# Reading an antibody interface with an SRPBCC family protein

The target is an SRPBCC family protein from Planctomycetota. Its site combines strands bearing acidic and small polar side chains with two loops, one displaying a tryptophan and the other containing prolines.

Target sequence: MVEREADGIWITLKEVIFAAPSEVAAAVATASGLCRWLAVIAEYPTEEGETLSISWDREWTHSTDVRVLAYECDRMNDGHARVKWEWFPTPLHEHSTPVELTVSPLPDKGGDTGGARVIVRHGPFLAIDGDLDAILPVADSAESWRWYLCNLRSVLEAKHDMRAIRPL

The binder is an antibody Fv, numbered sequentially along each chain rather than by an antibody convention.

Starting design: VH: QVQLVQSGAEVKKPGASVKVSCKASGYTFTYYLMHWVRQAPGQGLEWVGWIRPHNGFPFYAQKFRGRVTMTRDTSISTAYMELSRLRSDDTAVYYCARGLMPESITFFAYWGRGTLVTVSS VL: QAVLTQPPSVSGAPGQRVTISCTGSSSNGERLVGVHWYQQLPGTAPKLLIYGSSDRASGVPDRFSGSKSGTSASLAITGLQAEDEADYYCQSRFRRSKSRVFGGGTQLTVL

Co-folded model of the target and the binder:
């Protein structure tokens, strides 16, 4: 969902994953977890203010170094995590566009672990009203996060990584 | 066409500071990290650090932490590197450099011509 | 402690093949990631030749090639020409420090 809020344009994406809530929390809050669905290589600090490094290839020719703005993972074994990154996927704005990932268990129903909810919040994007060129980075980011959230679900529910090479 | 135009040579005494500039053109300045790399006369290359021009967030090589400050002015597409408490072994050519693509942050595709900084008494 | 070691010099005759090695820190489990190669002609800024261990930068002839195996990388130059006489640097990123580290450089002499 892309919506205007008081401080700019925001992307909010939700995914329900039928896997152990602790496994879902670890998938967003650990280096090995990020490597299952998002990164090829990750170097994830456990302290706020430190640098998260993500590579999309083994040679580090496509990568990012970003500051960790929040790292709340004390309850990861209970299926709770909140991480926030100072993200720079679209440098069209004077400000970063932070990304926040939140994991929480679904309500218990009959003693089944059930699964977890992942929420991605990406923003604010500062756009000029009526400027179609300002919309493109928002649309590209929303499409990418939707695709990667689908991959996260595919990996955790079906053990299938969608990042396999496909002919165009 | 990508161009990185650096400020002219400087001569400084030990204990002084120097500020080198790098003006970018031919691309969107805020999309790419700006790196600084130095080379002492007759010596190899040494990475100093980078700055993210969008928000001014820097990352410094450990050797230079506490002595180097990287800044930028996005209104004139210019990055700056300031090195303080200069010593004679800071005599070097200081290069600014940019990666190939916005996500190419580990290697250097475009280079300025360098700024010679000489530190002598 | 992250070090990239290159031979100080190599030489070859025109038309020959030369290789320049680049070896990372040996025993501490610090693997080489992508290795990049630069040519520096006298009095000029470095020029990117190879990135990601084997990809040629735009305008770089096929006679330049790169490879990586374990803790070592190589730049190969075939069909050696007089204009190849230059200094060559390898460079990589080390994981813990997140530093970009250059090798000591190799002076290539064309005989």

All structures and outcomes here are computed predictions, with no measurements behind them. Each variant is made from and compared with the working design, the best one so far.

## 1. Heavy-chain I105K + light-chain K98R

Here I105K + K98R sharply lowers predicted binding. In the working design, heavy-chain I105 lies along target S63, T64 and D65, while light-chain K98 forms a salt bridge with target E43, rests on T51 and hydrogen-bonds to S53. The variant cannot be placed reliably, so its new contacts are unknown. Lysine may cover the strand less snugly than branched isoleucine, or arginine's broad tip may fit poorly; either edit could be responsible.

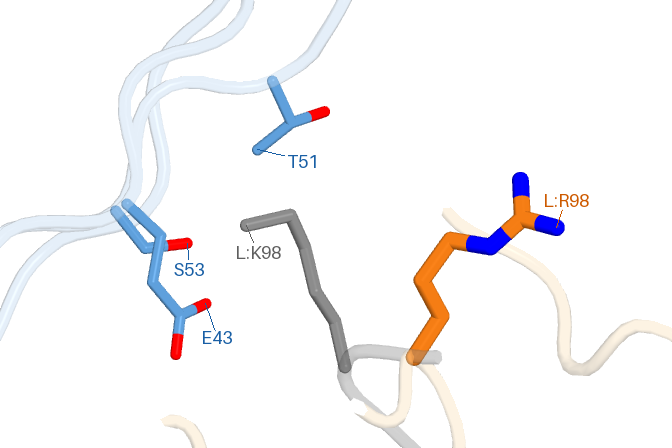
Light-chain K98R is laid onto the earlier pose, with the old side chain gray, the new one orange and target E43, T51 and S53 blue. Dashes in these pictures mark polar contacts in a single prediction; the text goes by what most predictions agree on, which may be fewer bonds.

## 2. Heavy-chain F57L

If F57L is made, the binder is expected to bind the target worse. Heavy-chain F57 lies against target R67, and an aromatic face is a good partner for arginine's flat, charged end. Leucine remains hydrophobic but lacks the ring. That may explain the loss, though the variant's placement is uncertain.

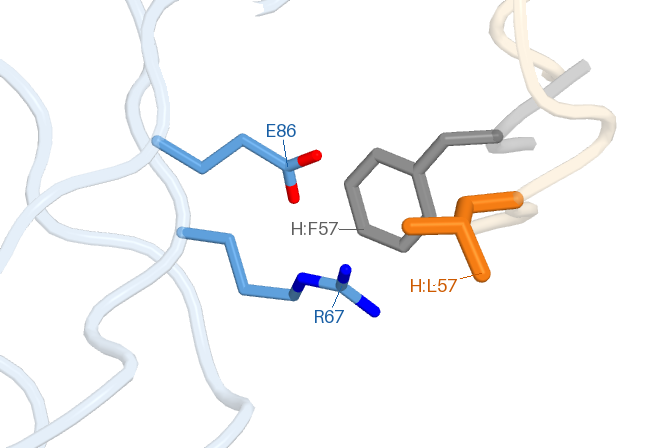
Heavy-chain F57L is shown with target R67 and E86.

## 3. Light-chain G52R + R95K

The G52R + R95K variant looks, in the prediction, like a far worse binder than the working design. Light-chain G52 only grazes target E59 and T61, while light-chain R95 packs against target E43 and pairs with its charge. No dependable pose emerges. Lysine preserves the charge, whereas arginine in place of glycine adds considerable bulk, so crowding is plausible but not isolated.

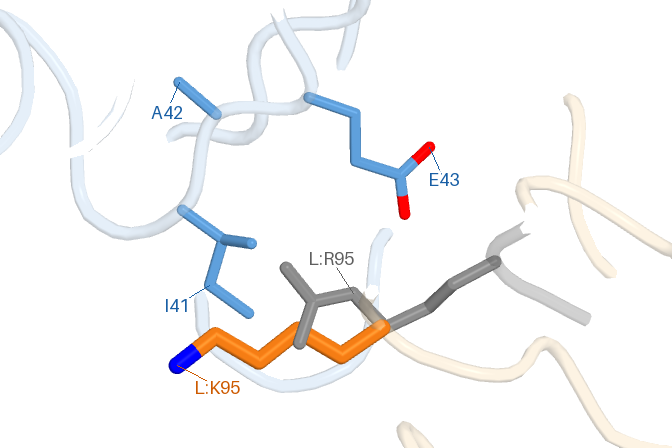
Light-chain R95K is shown with target I41, A42 and E43.

## 4. Heavy-chain E103Y

In this model, E103Y appears to leave the binder much worse at binding the target. Heavy-chain E103, in CDR-H3, rests on target H62 and makes a backbone-to-backbone hydrogen bond with S63. Tyrosine has the same backbone groups, but its bulk or lack of charge may disfavor the loop shape that aligns them. The new arrangement is too uncertain to confirm this.

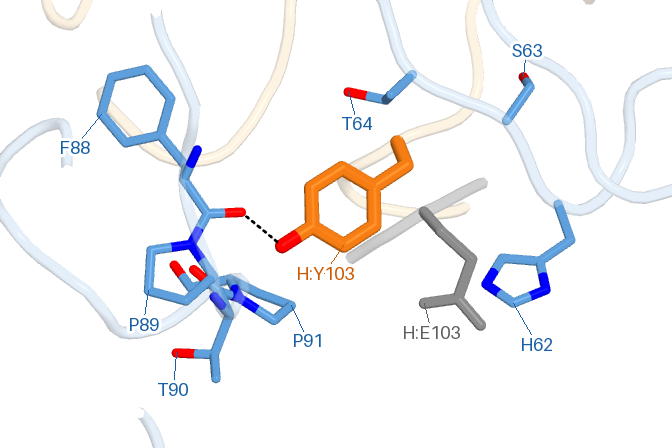
Heavy-chain E103Y is shown with target H62 to T64 and F88 to P91.

## 5. Heavy-chain T30Y + I105H + light-chain G34H

Here T30Y + I105H + G34H greatly lowers predicted binding. Heavy-chain T30 has no consistent contact beforehand, but heavy-chain I105 covers target S63 to D65, and light-chain G34 pairs its backbone with that of target E59. The added rings may disturb these close fits, although no reliable pose shows how. Both variants replacing I105 fare badly, but each includes other edits.

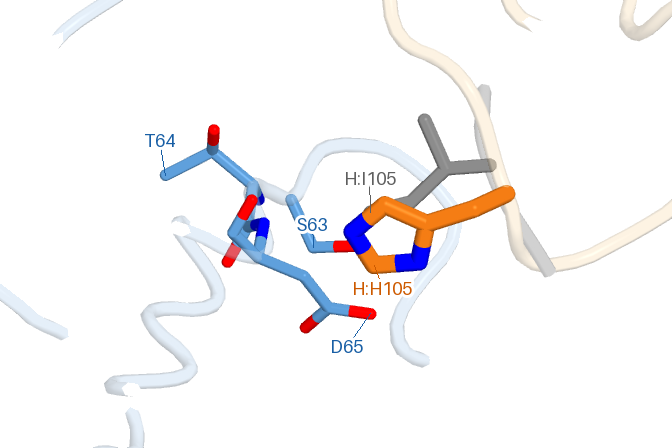
Heavy-chain I105H is laid onto the earlier pose beside target S63, T64 and D65.

## 6. Light-chain K98S

If K98S is made, the binder is predicted to bind the target far worse. Light-chain K98 reaches target E43, T51 and S53, using its hydrocarbon stem for packing and its amine for polar contacts. Serine's contacts are unresolved, but it is short and neutral. This single edit suggests that reach, positive charge or both matter here.

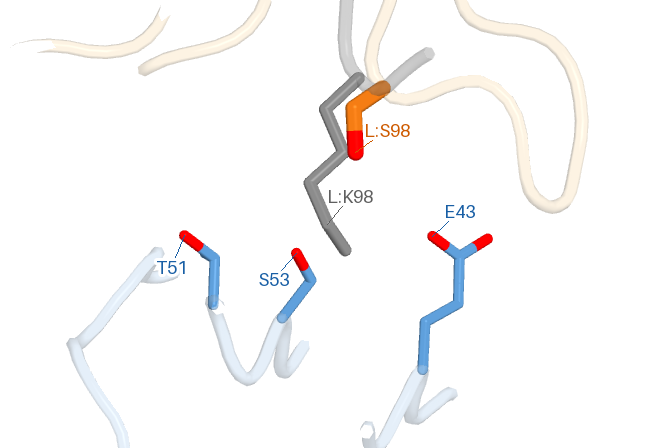
Light-chain K98S is shown with target E43, T51 and S53.

## 7. Heavy-chain R52I + E103Q

The R52I + E103Q variant is modelled as a much worse binder than the working design. Heavy-chain R52 hydrogen-bonds to the backbone of target D65 and leans on F88. Isoleucine's side chain cannot donate that bond. Glutamine at heavy-chain 103 keeps roughly the shape that rests on target H62 but removes the charge. The pose is unsettled, and the two effects cannot be separated.

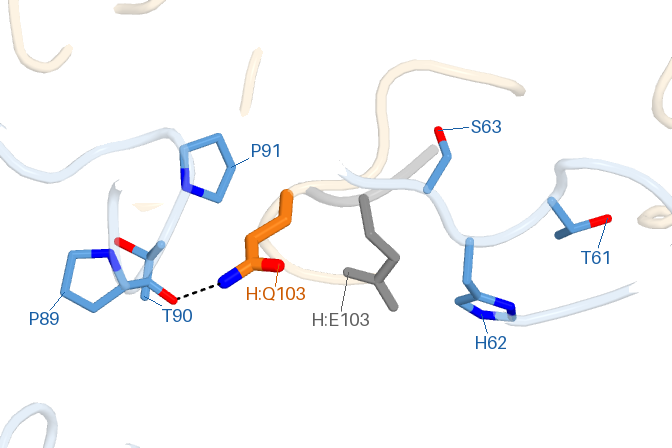
Heavy-chain E103Q is shown with target T61 to S63 and P89 to P91.

## 8. Heavy-chain R52N + H54Y

In this model, R52N + H54Y appears to leave the binder far worse at binding the target. Heavy-chain H54 nestles among target F88, E94, H95 and S96, bonding to the S96 backbone. Tyrosine may be too large there, and asparagine at heavy-chain 52 may fall short of target D65. Without a trustworthy pose, both remain inferences. The starting design is still the working design.

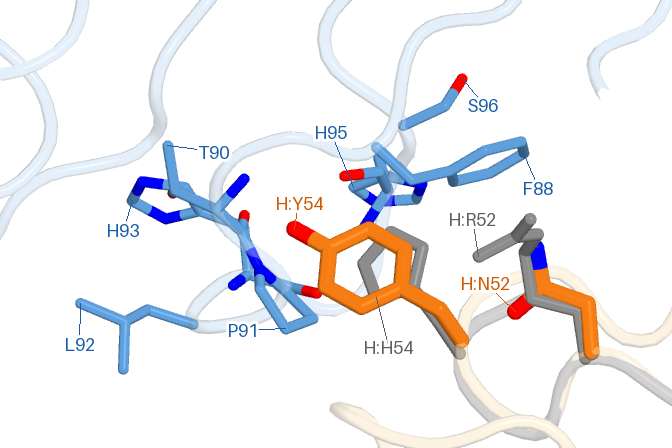
Heavy-chain R52N + H54Y is laid onto the earlier pose near target residues including F88, H95 and S96.

## 9. Heavy-chain T106N

Here T106N raises predicted binding. Heavy-chain T106 hydrogen-bonds to the backbone of target W60; asparagine keeps that bond and adds one to target S63. Its amide reaches farther than threonine's hydroxyl and has separate donor and acceptor groups, which probably lets it bridge the two.

Other contacts adjust. Heavy-chain Y31 trades target L92 for T90, heavy-chain H54 gains target P89, and light-chain R95 gains target I41. Light-chain R93 and K98 lose their salt bridges to target E43, suggesting that K98 offers more than that charge pair. T106N is carried forward.

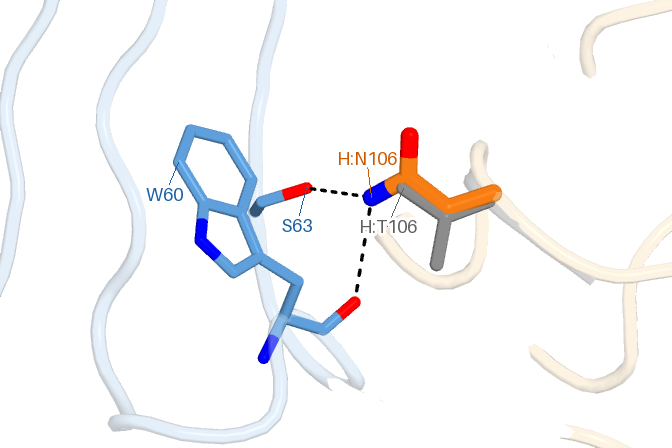
Heavy-chain T106N is shown with target W60 and S63.

## 10. Heavy-chain F107P

If F107P is made, the binder is expected to bind the target far worse. Heavy-chain F107 rests against target T61, while proline's contacts cannot be assigned. Besides removing the ring, proline restricts the backbone and eliminates its amide hydrogen. It may therefore distort CDR-H3 right beside N106.

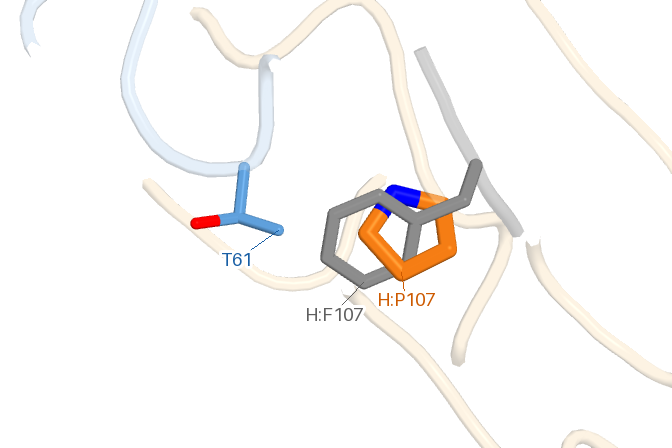
Heavy-chain F107P is laid onto the earlier pose beside target T61.

## 11. Heavy-chain S104N + F107A + light-chain G52R

The S104N + F107A + G52R variant looks, computationally, like a much worse binder than the working design. All three positions border target T61: heavy-chain F107 packs against it, while heavy-chain S104 and light-chain G52 merely brush it. Alanine could leave a gap and arginine could crowd its neighbors, but the variant has no clear placement. G52R appears in two poor variants, neither of which tests it alone.

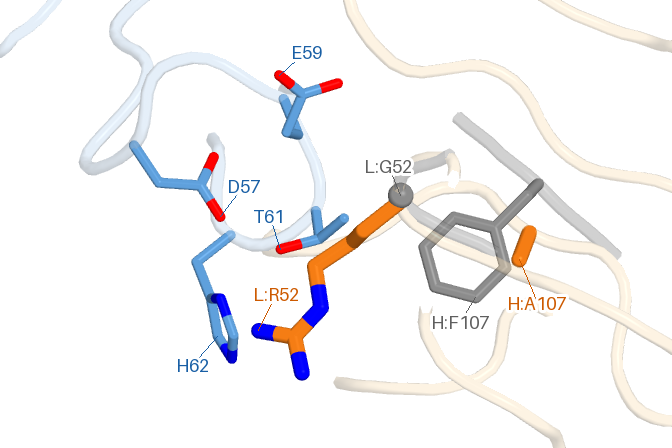
Light-chain G52R + heavy-chain F107A is laid onto the earlier pose beside target D57, E59, T61 and H62.

## 12. Heavy-chain N55S + S104K + light-chain G34A

In this model, N55S + S104K + G34A appears to leave the binder better at binding the target. Heavy-chain S55 preserves asparagine's hydrogen bond to target E86. Heavy-chain K104 packs against target T61 and bonds to its backbone, where serine scarcely reached. Light-chain A34 retains the backbone pairing with target E59 and adds packing and further hydrogen bonding from its own backbone, so a methyl group seems to fit.

Nearby, light-chain R31 gains a salt bridge to target E59 and light-chain V33 settles against it. Light-chain S53 loses its bond to that glutamate, and heavy-chain F107 loses its contact with target T61. A closer grip on this loop may explain the gain, though no single edit can claim it. All three are carried forward.

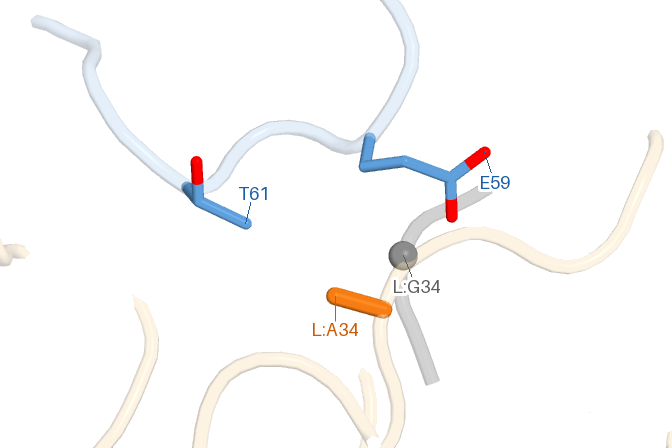
Light-chain G34A is shown with target E59 and T61.

## 13. Heavy-chain N106L + light-chain K98T

Here N106L + K98T steeply lowers predicted binding. Leucine has no polar side-chain group to replace the bonds from heavy-chain N106 to target W60 and S63. Light-chain K98 now rests on target T51, and threonine shortens and neutralizes it, as serine did. The new contacts are uncertain, and either loss could suffice.

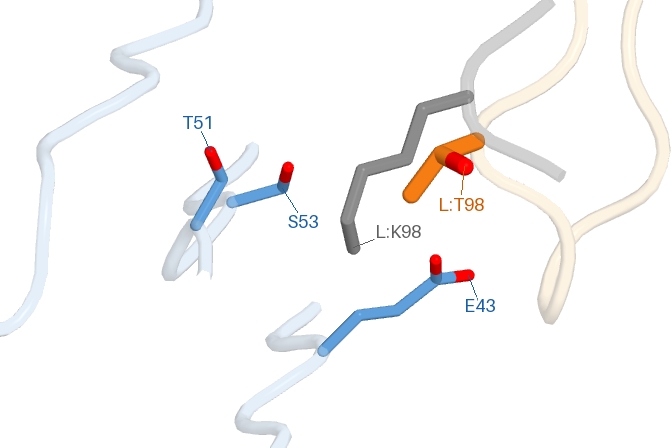
Light-chain K98T is shown with target E43, T51 and S53.

## 14. Heavy-chain H54F + S55A + light-chain R93S

If H54F + S55A + R93S is made, the binder is predicted to bind the target much worse. Heavy-chain H54 hydrogen-bonds to target S96, and heavy-chain S55 to target E86; neither replacement has a polar side chain. Light-chain R93 lies on target W60, bonds to target S53 and pairs with D65, a span serine is unlikely to cover. With no firm pose and three simultaneous changes, the cost cannot be apportioned.

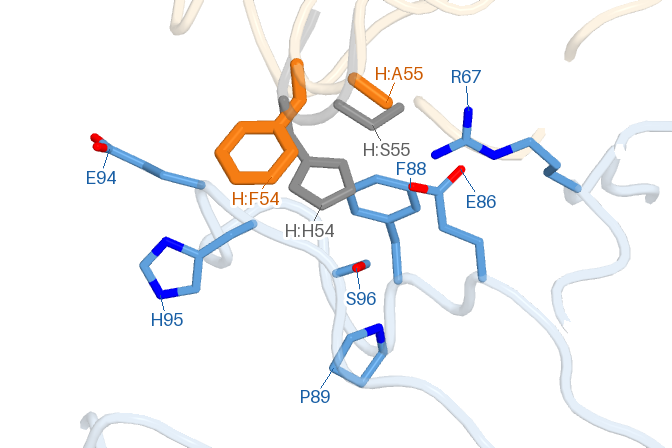
Heavy-chain H54F + S55A is shown with target residues including E86, F88 and E94 to S96.

## 15. Heavy-chain Y31Q

The Y31Q variant looks like a far worse binder than the working design in the prediction. Heavy-chain Y31 lies across target P89, T90 and P91 and bonds to the P91 backbone. Glutamine holds no lasting contact, and the binder shifts on the target. Aromatic rings pack well against proline, so a flexible amide probably offers too little surface.

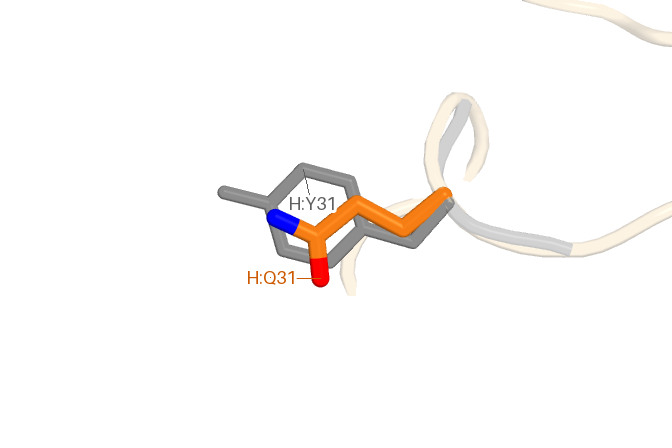
Heavy-chain Y31Q is shown with the old binder laid onto the new pose and no target residue close enough to draw.

## 16. Heavy-chain M101T + light-chain R95V

In this model, M101T + R95V appears to leave the binder better at binding the target. Heavy-chain 101 has no persistent target contact before or after. Light-chain V95 still packs against target E43 and W60, but gives up arginine's salt bridge to E43 and contact with I41.

Elsewhere, heavy-chain T28 meets target E94, light-chain K98 bonds to the backbone of target T51, and heavy-chain Y31 exchanges packing on target T90 for a bond to the L92 backbone. The edited residues' own contacts do not explain the gain, which may be indirect. Both edits are kept.

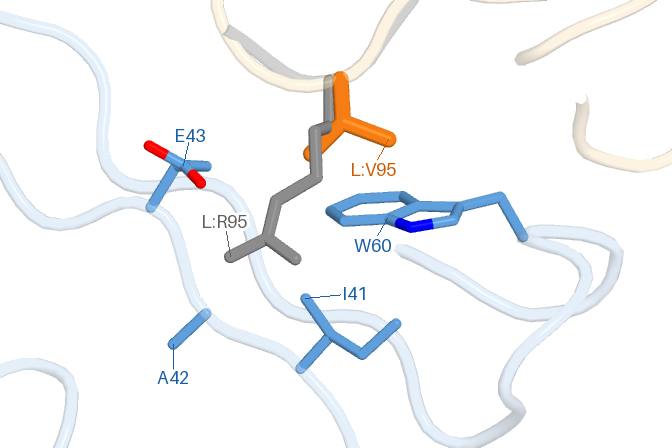
Light-chain R95V is shown with target I41, A42, E43 and W60.

## The resulting design

Variant 16 is the best overall and is predicted to bind far better than the start, with a confidently modelled interface. It carries heavy-chain N55S + M101T + S104K + T106N and light-chain G34A + R95V.

Final design: VH: QVQLVQSGAEVKKPGASVKVSCKASGYTFTYYLMHWVRQAPGQGLEWVGWIRPHSGFPFYAQKFRGRVTMTRDTSISTAYMELSRLRSDDTAVYYCARGLTPEKINFFAYWGRGTLVTVSS VL: QAVLTQPPSVSGAPGQRVTISCTGSSSNGERLVAVHWYQQLPGTAPKLLIYGSSDRASGVPDRFSGSKSGTSASLAITGLQAEDEADYYCQSRFVRSKSRVFGGGTQLTVL

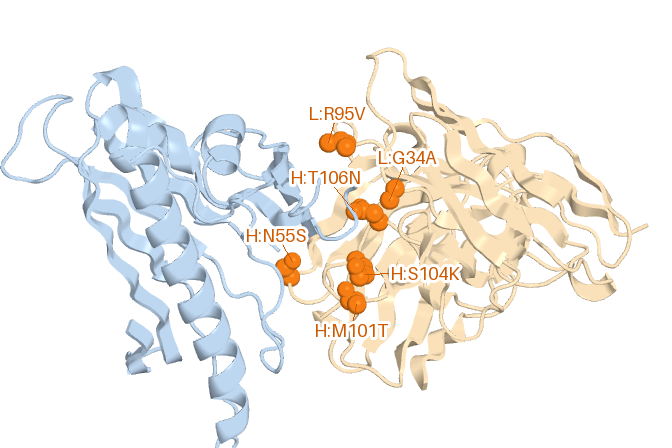
The final complex shows the target in pale blue, the binder in pale orange and side chains that differ from the start as orange spheres.

## What this target wants from a binder

The predictions favor a CDR-H3 fitted closely along target W60 to D65, with several bonds to the target's backbone. Heavy-chain E103 pairs with the strand, K104 reaches target T61, I105 supplies branched packing, and N106 provides a bridging amide. Only T106N is shown to help on its own.

Around that center, they favor aromatics at heavy-chain 31 and 57, facing the target's proline loop and R67 respectively. Hydrogen-bonding side chains at heavy-chain 52, 54 and 55 also seem preferred, though that evidence comes from combined edits.

On the light chain, the favored design has a small residue at 34 and a long lysine at 98. Light-chain R31 and K68 pair with target E59, and light-chain R93 and R100 with target D65. Salt bridges to target E43 appear dispensable, and valine serves at light-chain 95.

The predictions argue against shortening light-chain K98, removing the rings at heavy-chain 31 or 57, and placing tyrosine at heavy-chain 103 or proline at 107. More tentatively, they disfavor bulky residues at light-chain 34 and 52, polar replacements for heavy-chain I105, and nonpolar side chains where the target offers a hydrogen bond.